The target is bacterial holo-[acyl-carrier-protein] synthase, the enzyme that attaches a phosphopantetheine arm to acyl carrier protein. The site on it spans strands, helices and connecting loops, with exposed leucines lying among polar and mostly positively charged side chains.

Target sequence: MIVGTGVDLAEVDRIQRSIERYGDKFIKRIYTPGEIAYVERKANKFERYAARFAAKEAGMKAIGTGWRHGVRWQDFEVANLRTGKPTLLLHGVAARYAEKLGVKNIALSITHTAALGMAHVILEN

Starting antibody Fv: VH: QVQLVQSGAEVKKPGSSVKVSCKASGGSSLFAPFSWVRQAPGQGLEYLGYIVPLQQYTNYNEKFKGRVTITADKSTSTAYMELSSLRSEDTAVYYCARKNPEDLDDNFSLGVWGQGTMVTVSS VL: DVVMTQSPLSLPVTLGQPASISCRSSQSLVEYDGNNYLNWFQQRPGQSPRRLIYKASNRDSGVPDRFSGSGSGTDFTLKISRVEAEDVGVYYCMQSYNGPLTFGQGTKLEIK

Backbone model:
Amino acid sequence: MIVGTGVDLAEVDRIQRSIERYGDKFIKRIYTPGEIAYVERKANKFERYAARFAAKEAGMKAIGTGWRHGVRWQDFEVANLRTGKPTLLLHGVAARYAEKLGVKNIALSITHTAALGMAHVILEN
Amino acid sequence: QVQLVQSGAEVKKPGSSVKVSCKASGGSSLFAPFSWVRQAPGQGLEYLGYIVPLQQYTNYNEKFKGRVTITADKSTSTAYMELSSLRSEDTAVYYCARKNPEDLDDNFSLGVWGQGTMVTVSS
Amino acid sequence: DVVMTQSPLSLPVTLGQPASISCRSSQSLVEYDGNNYLNWFQQRPGQSPRRLIYKASNRDSGVPDRFSGSGSGTDFTLKISRVEAEDVGVYYCMQSYNGPLTFGQGTKLEIK
């Protein structure tokens, strides 16, 4: 059974402007060390940052908490399985909310263009 | 109240493999990693890697890539660490460890440890 | 990999006297939230490691208040205000900021 869904779009140039204005403070507030390491090795890093921003927002929408009650951006982490398929790791308070929902499976789809990053999250029990 | 119980000691020959189990009880989370750490006799602690049971996501210390395989059975709350192509320097106590349930924002602070599994590699 | 360096590696201490162990990391362990992801563990002879301190200065449940952690960034200290016989063992710092997790070499505390 689906117990939550979320979708988000992130504008690449808005993410780029935030990174340029705030630097490491913005990056470290939003992204995990693993995500930063992955993205900084790639071309088109702002597109990949935007897609991950969208994934975290979609994850938060799927659990239904908002950025409240101790739920942090770092509680959501985009990672790649050995197959190359992306998944969304949940940590901390976000993981606790997902456990309360009975989540047994998480589906993540990510895409991006030069202008937009997009992510869709589905939670199943 | 989370407890980690590991499988018993093993004696292995060089070139073989060993698989150590770690069962979590007392409210195991599918979202929290099982981490594996080893300690050779008289030596320090060395991190091997982890698995997140929900996605079966694994992350290995590069030093052991290709020889270590970590798996998990979600239904039994059990993780397994398999080390292949054993050498005498792999003789160590192997620990599993997890965060405390109260550690909301650090999955890797390793607040709960198993009792350890002695693996002896000798000919 | 983040390199964790402990000093001293051997620490003989007289009962009732203070002890201090230093841990230095090769990179800053400060997260955006201001916390330092540095942990201290005690391993008594023949036992599994036991966490004493997390996030550099927070004492774990059931840990005596004679243990304290301090430091920030790259330099961290574990202090024991009055060493007791039960404090014998090896002490490790560990960073949980960046993968792979890494430990200091250990400090063997002994009663002289």

All structures, and every rise or fall in binding, were computed predictions that no experiment checked. Antibody residues carry H: or L: for the heavy or light chain, target residues have no prefix, and numbering runs sequentially along each chain.

In the starting model, H:Phe31 of CDR-H1 nestled among Leu90, Ala95, Ala98, Glu99 and Val103, while CDR-H2 lay against the target's strands. CDR-H3 met His91, Gly92 and Arg96, and CDR-L1 reached Lys28, Arg29, Arg72 and Gln74. Each design was compared with the best one so far, called the parent sequence.

The first design carried H:N107M in CDR-H3, replacing an asparagine that hydrogen-bonded to His91 in a target loop. It was predicted to bind more weakly and was set aside. Methionine rested against the histidine without the hydrogen bond, and that contact may have been too little to pay for holding a long, flexible side chain still.

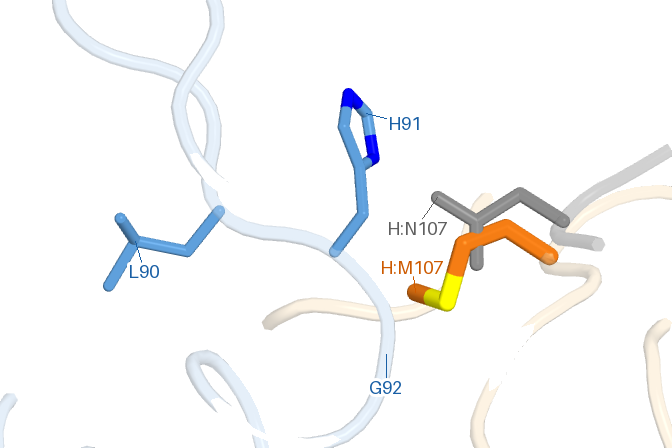
H:N107M beside Leu90, His91 and Gly92, with the old side chain in gray, the new one in orange and target residues in blue. The close-ups each come from a single predicted structure, whose polar contacts are dashed; a bond that most other predictions lack is treated as absent in the text.

In CDR-H2, H:Y57N replaced a tyrosine that lay across the strand residues Ala79, Asn80, Leu81 and Leu89. The result was a large predicted loss. The antibody could no longer be placed reliably on the target, plausibly because a small polar amide cannot cover this mostly hydrophobic patch as an aromatic ring does.

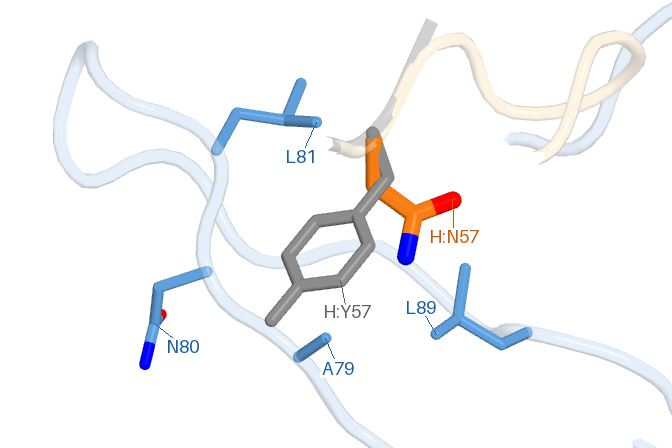
H:Y57N, laid onto the parent's pose, with Ala79, Asn80, Leu81 and Leu89.

L:E31N changed a CDR-L1 glutamate that only grazed Lys28 and Gln74. This design was predicted to bind much more tightly and became the parent sequence. The asparagine formed a hydrogen bond to Gln74, while H:Leu104 lost its packing against Arg96. A shorter, neutral side chain that can both donate and accept hydrogen bonds probably suited the neighboring glutamine better.

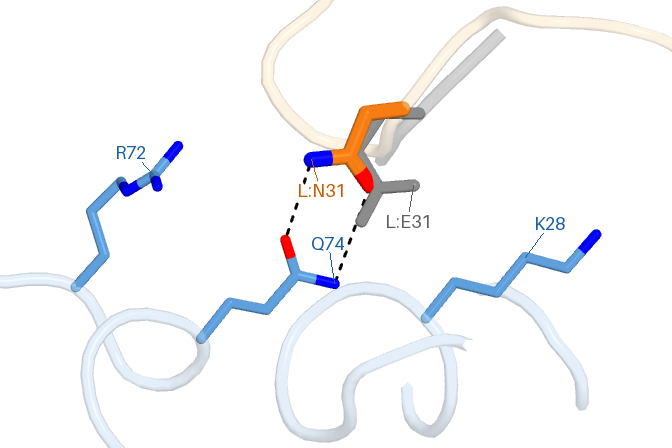
L:E31N among Lys28, Arg72 and Gln74.

H:Y57W put tryptophan in place of the tyrosine covering Ala79, Asn80, Leu81 and Leu89. Predicted binding fell sharply, so tyrosine stayed. Yet tryptophan touched the same residues, framework residue H:Lys74 gained a hydrogen bond to Asn105, and H:Leu104 returned to Arg96. The contacts did not explain the loss, though the larger ring may have fitted the patch less comfortably.

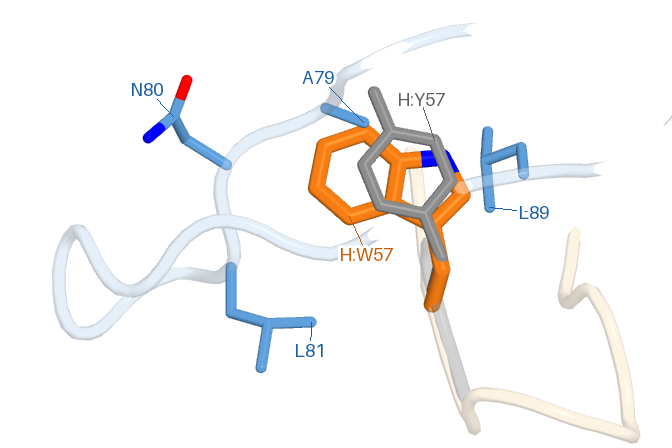
H:Y57W against Ala79, Asn80, Leu81 and Leu89.

The next design combined H:L104G/L:Y32N/L:Y97P. In the parent, H:Leu104 leaned on Gly92, L:Tyr32 on the helix residues Lys28 and Arg29, and L:Tyr97 of CDR-L3 on Pro33. Together the substitutions brought a large predicted loss. Neither glycine nor proline kept a stable hold on the target. L:Asn32 hydrogen-bonded to Gln74 and H:Leu30 met Lys104, but L:Asn31 lost its bond to Gln74 and L:Asp33 its salt bridge to Arg72. Removing so much side-chain surface probably hurt, although no single substitution could be blamed.

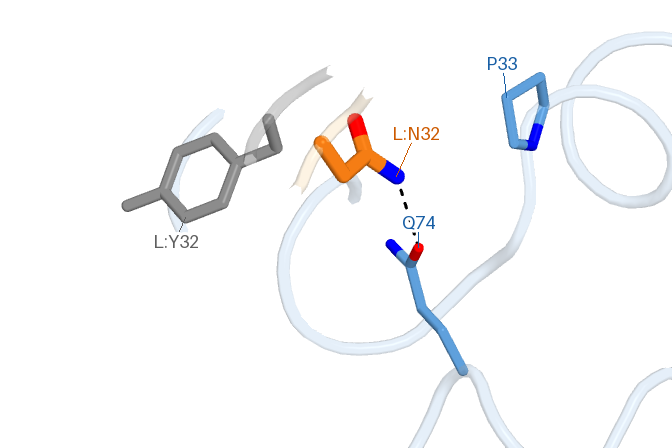
L:Y32N with Pro33 and Gln74, the parent antibody laid onto the new pose.

L:N98M altered a CDR-L3 asparagine that just brushed Pro33. Predicted binding was essentially unchanged, and the parent sequence was retained. Methionine made equally slight contact, suggesting that this position lay too near the edge for extra hydrophobic surface to matter.

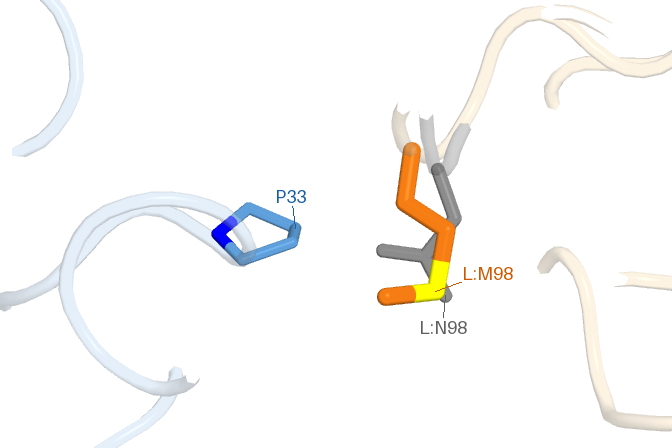
L:N98M near Pro33.

Back in CDR-L1, L:Y37S replaced a tyrosine that had no consistent contact with the target. The design was predicted to bind more weakly. Serine did not engage the target either, but L:Tyr32 now packed against and hydrogen-bonded to Arg72, and the bond from L:Asn31 to Gln74 disappeared. L:Tyr37 may therefore have acted indirectly, supporting the shape of its loop.

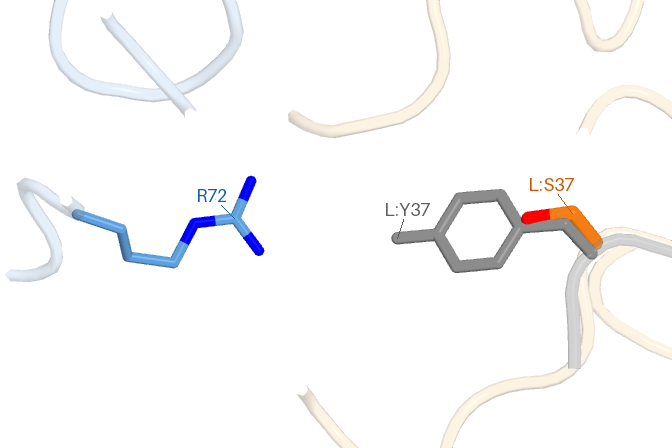
L:Y37S, shown with Arg72.

H:D105E/L:D33W/L:Y97T changed a heavy-chain aspartate at the fringe of Arg72, a light-chain aspartate salt-bridged to that arginine, and the tyrosine resting on Pro33. A large predicted loss followed. Glutamate still hardly reached Arg72, tryptophan traded the salt bridge for packing against Arg72 and Gln74, and threonine let go of Pro33. H:Leu104 regained Arg96, while L:Asn31 lost its bond to Gln74. Crowding by tryptophan or the uncovering of Pro33 could have contributed, but their effects were not separable.

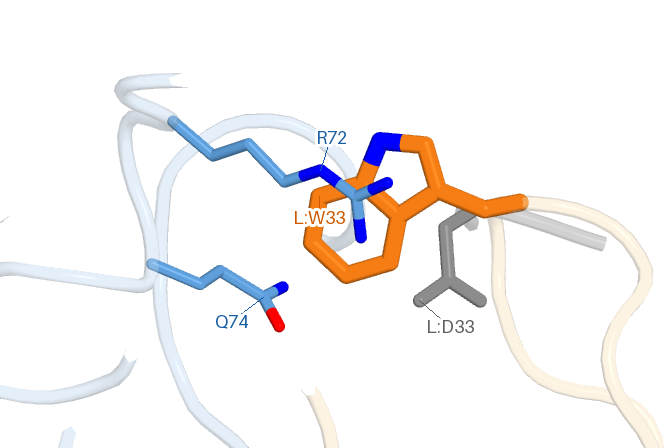
L:D33W beside Arg72 and Gln74.

With H:Y57T, threonine took the place of the ring spanning Ala79, Asn80, Leu81 and Leu89. The antibody was predicted to bind far more weakly, and no dependable bound arrangement emerged. Since asparagine and tryptophan had also fared badly, this patch seemed to favor tyrosine's particular size and shape over simply having a hydroxyl or an aromatic ring.

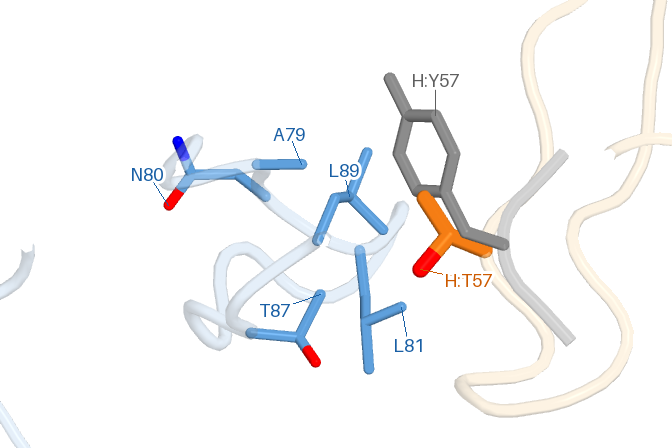
H:Y57T with Ala79, Asn80, Leu81, Thr87 and Leu89.

Next came H:Q55G/H:Y57W/L:N98P. H:Gln55 had lain against Thr87 and Leu89 and hydrogen-bonded to the backbone of Leu88, H:Tyr57 had covered the adjacent strand patch, and L:Asn98 had skimmed Pro33. The predicted loss was large, and the modelled complex was too uncertain to read contacts from. H:Y57W had already been costly alone, and glycine may have added to the damage by removing a side chain and loosening CDR-H2.

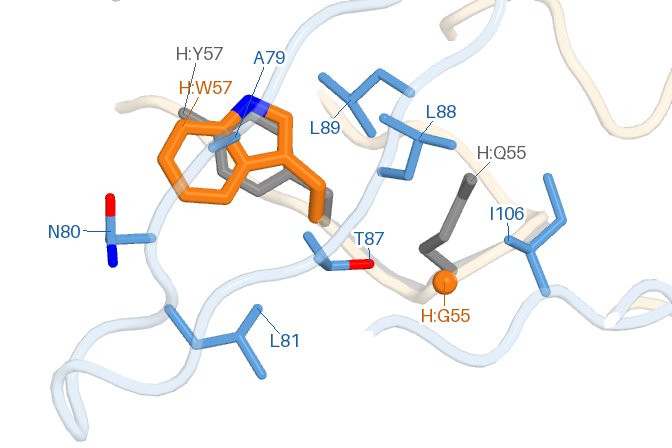
H:Q55G/H:Y57W with Ala79 to Leu81, Thr87 to Leu89, and Ile106.

L:D33T exchanged the aspartate paired with Arg72 for a neutral threonine. Binding was predicted to stay about the same, so the parent sequence stood. Threonine only glanced off the arginine and L:Asn31 lost its bond to Gln74, while the backbone of H:Pro101 picked up a hydrogen bond to Arg96. That bond may have compensated, or the salt bridge may have been worth little, as is common where water competes for surface charges.

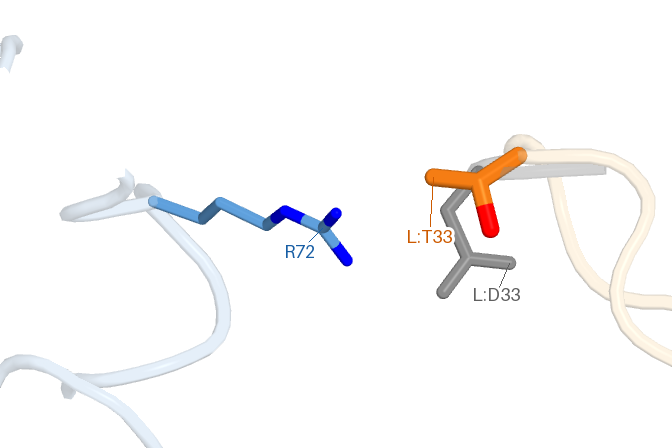
L:D33T next to Arg72.

H:Q55A trimmed the glutamine that contacted Thr87, Leu89 and the Leu88 backbone. Much weaker binding was predicted. Alanine made only faint contact with Leu81, Thr87 and Leu89, and its methyl group could not form the hydrogen bond. The strand apparently needed a partner that offered both packing and a polar group for its backbone.

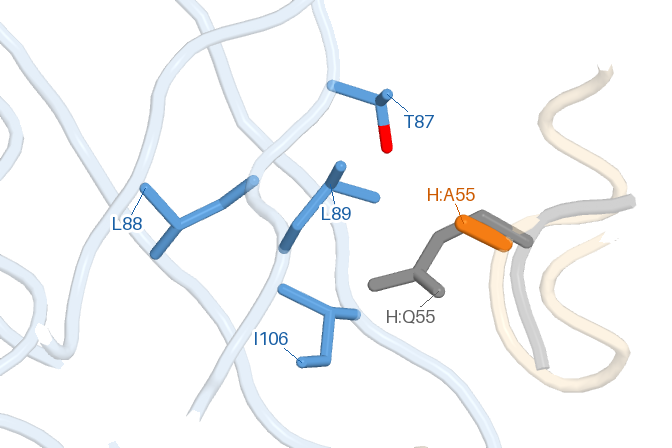
H:Q55A facing Thr87, Leu88, Leu89 and Ile106.

In CDR-H3, H:N107P replaced the asparagine bonded to His91. This gave a predicted gain, and the design became the parent sequence, with L:E31N still in place. Proline packed against His91, H:Val52 came onto Leu89, and H:Asp105 formed a salt bridge with Arg72. Methionine had also swapped the hydrogen bond for packing and had lost ground, so proline's advantage more likely came from restraining the loop in a useful shape.

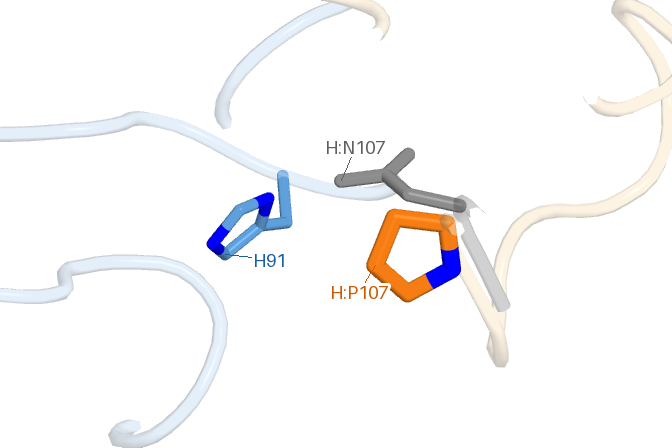
H:N107P alongside His91.

H:Q55N/H:E102S/L:N31D shortened the glutamine on Thr87, Leu88 and Leu89, replaced a CDR-H3 glutamate that grazed Arg96, and changed the asparagine bonded to Gln74. The combination was predicted to bind more weakly and was not kept. H:Asn55 preserved glutamine's contacts and added a hydrogen bond to Thr87, serine made no lasting contact, and L:Asp31 paired with Arg72 instead of Gln74. Elsewhere, L:Tyr32 left Gln74 and touched Lys25, H:Leu30 met Lys104, and H:Leu104 bonded to Gly92 backbone to backbone. The retreat from Gln74 was a plausible cause, consistent with glutamate's poorer showing at L:31, but the aspartate was never tested alone.

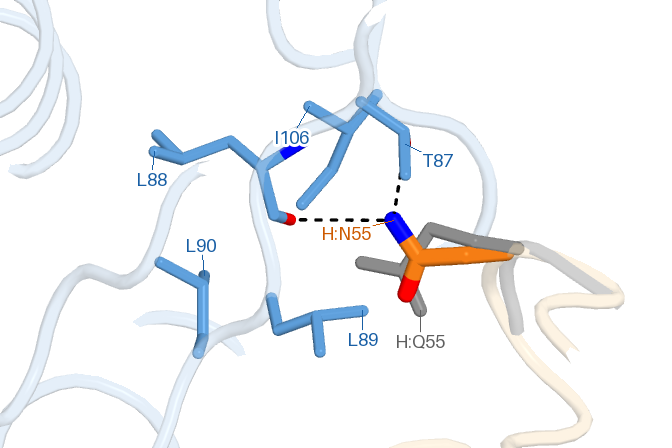
H:Q55N with Thr87, Leu88, Leu89, Leu90 and Ile106.

H:Q55W placed tryptophan where glutamine had met Thr87, Leu89 and the backbone of Leu88. Predicted binding dropped steeply, and the model settled on no trustworthy pose. A bulky indole probably could not sit close to the strand and reproduce the amide's hydrogen bond.

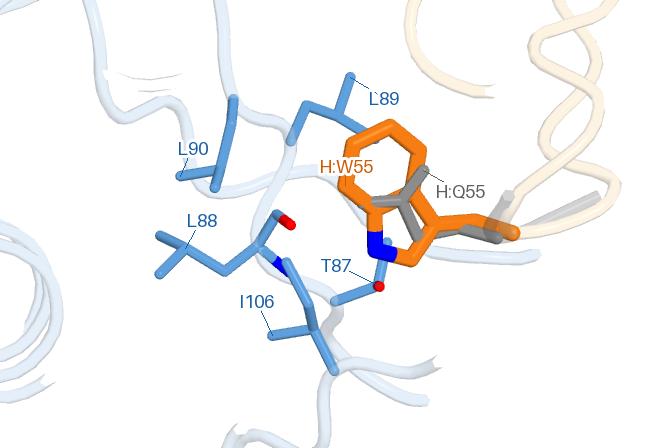
H:Q55W near Thr87, Leu88, Leu89, Leu90 and Ile106.

H:Q55N/H:Q56E/L:G99Q changed that same strand-binding glutamine, a neighbor that lightly touched Leu81, and a CDR-L3 glycine with no regular target contact. It was predicted to bind more tightly, and all three substitutions entered the parent sequence. H:Asn55 again kept the packing and the Leu88 bond while adding a hydrogen bond to Thr87. H:Glu56 still scarcely reached Leu81, and L:Gln99 found no steady partner. The extra bond was an attractive explanation, as was added negative charge near a basic site, but neither was isolated, and H:Q55N had also appeared in a predicted loss.

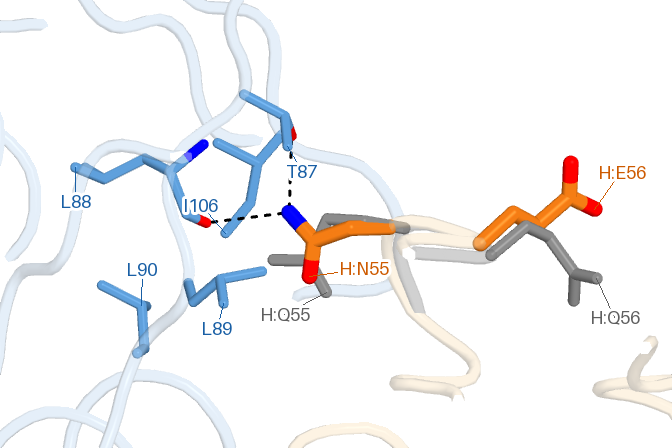
H:Q55N/H:Q56E beside Thr87, Leu88, Leu89, Leu90 and Ile106.

H:P101Q replaced the CDR-H3 proline whose backbone hydrogen-bonded to the helix residue Arg96. No appreciable change in binding was predicted, and proline was retained. Glutamine was left in only marginal contact with the arginine, suggesting that this bond, which had come and gone in earlier models, contributed little.

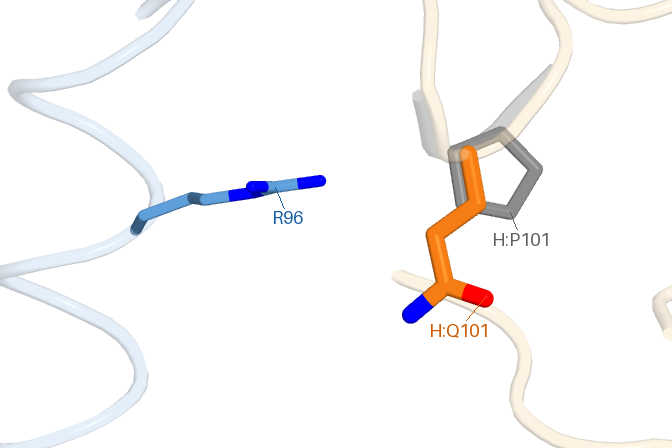
H:P101Q near Arg96.

The best design overall was H:Q55N/H:Q56E/H:N107P/L:E31N/L:G99Q. It was predicted to bind much more tightly than the starting antibody, with a confidently modelled interface.

Its sequence: VH: QVQLVQSGAEVKKPGSSVKVSCKASGGSSLFAPFSWVRQAPGQGLEYLGYIVPLNEYTNYNEKFKGRVTITADKSTSTAYMELSSLRSEDTAVYYCARKNPEDLDDPFSLGVWGQGTMVTVSS VL: DVVMTQSPLSLPVTLGQPASISCRSSQSLVNYDGNNYLNWFQQRPGQSPRRLIYKASNRDSGVPDRFSGSGSGTDFTLKISRVEAEDVGVYYCMQSYNQPLTFGQGTKLEIK

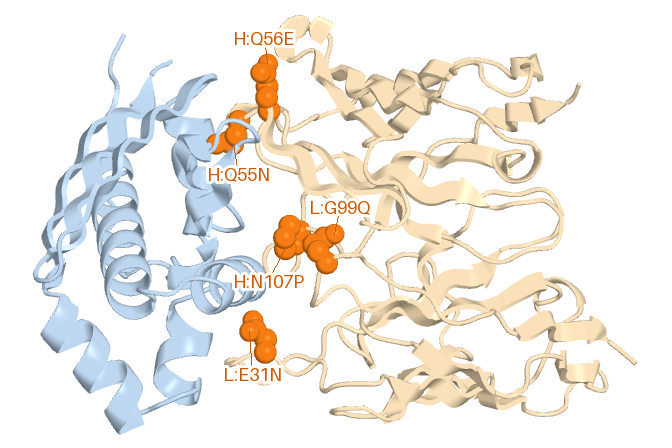
The whole final complex, with the target in pale blue, the antibody in pale orange and side chains that differ from the start as orange spheres.

Above all, the predictions favored a close fit between CDR-H2 and the target's strands. That meant tyrosine at H:57, over Ala79, Asn80, Leu81 and Leu89, and an amide at H:55 to bond to the Leu88 backbone, with asparagine also bonding to Thr87. The best model surrounded these with hydrophobic packing: H:Val52 on Leu89, H:Leu54 on Lys104 and Ile106, and H:Phe31 between Leu90, Val103 and the adjacent helix. H:Ser29 and H:Lys74 added hydrogen bonds, although none of these supporting positions was varied.

Elsewhere, the predictions favored a neutral asparagine at L:31 facing Gln74 and a proline at H:107 against His91. They also supported keeping L:Tyr37 and, less certainly, the broad side chains of H:Leu104, L:Tyr32 and L:Tyr97, which were changed only in combinations. L:Asp33, L:Asn98 and H:Pro101 each tolerated a substitution without benefit. The changes to avoid were shrinking or enlarging H:Tyr57, a tiny or bulky residue at H:55, methionine at H:107, and probably an acidic side chain at L:31, despite the positive charges nearby.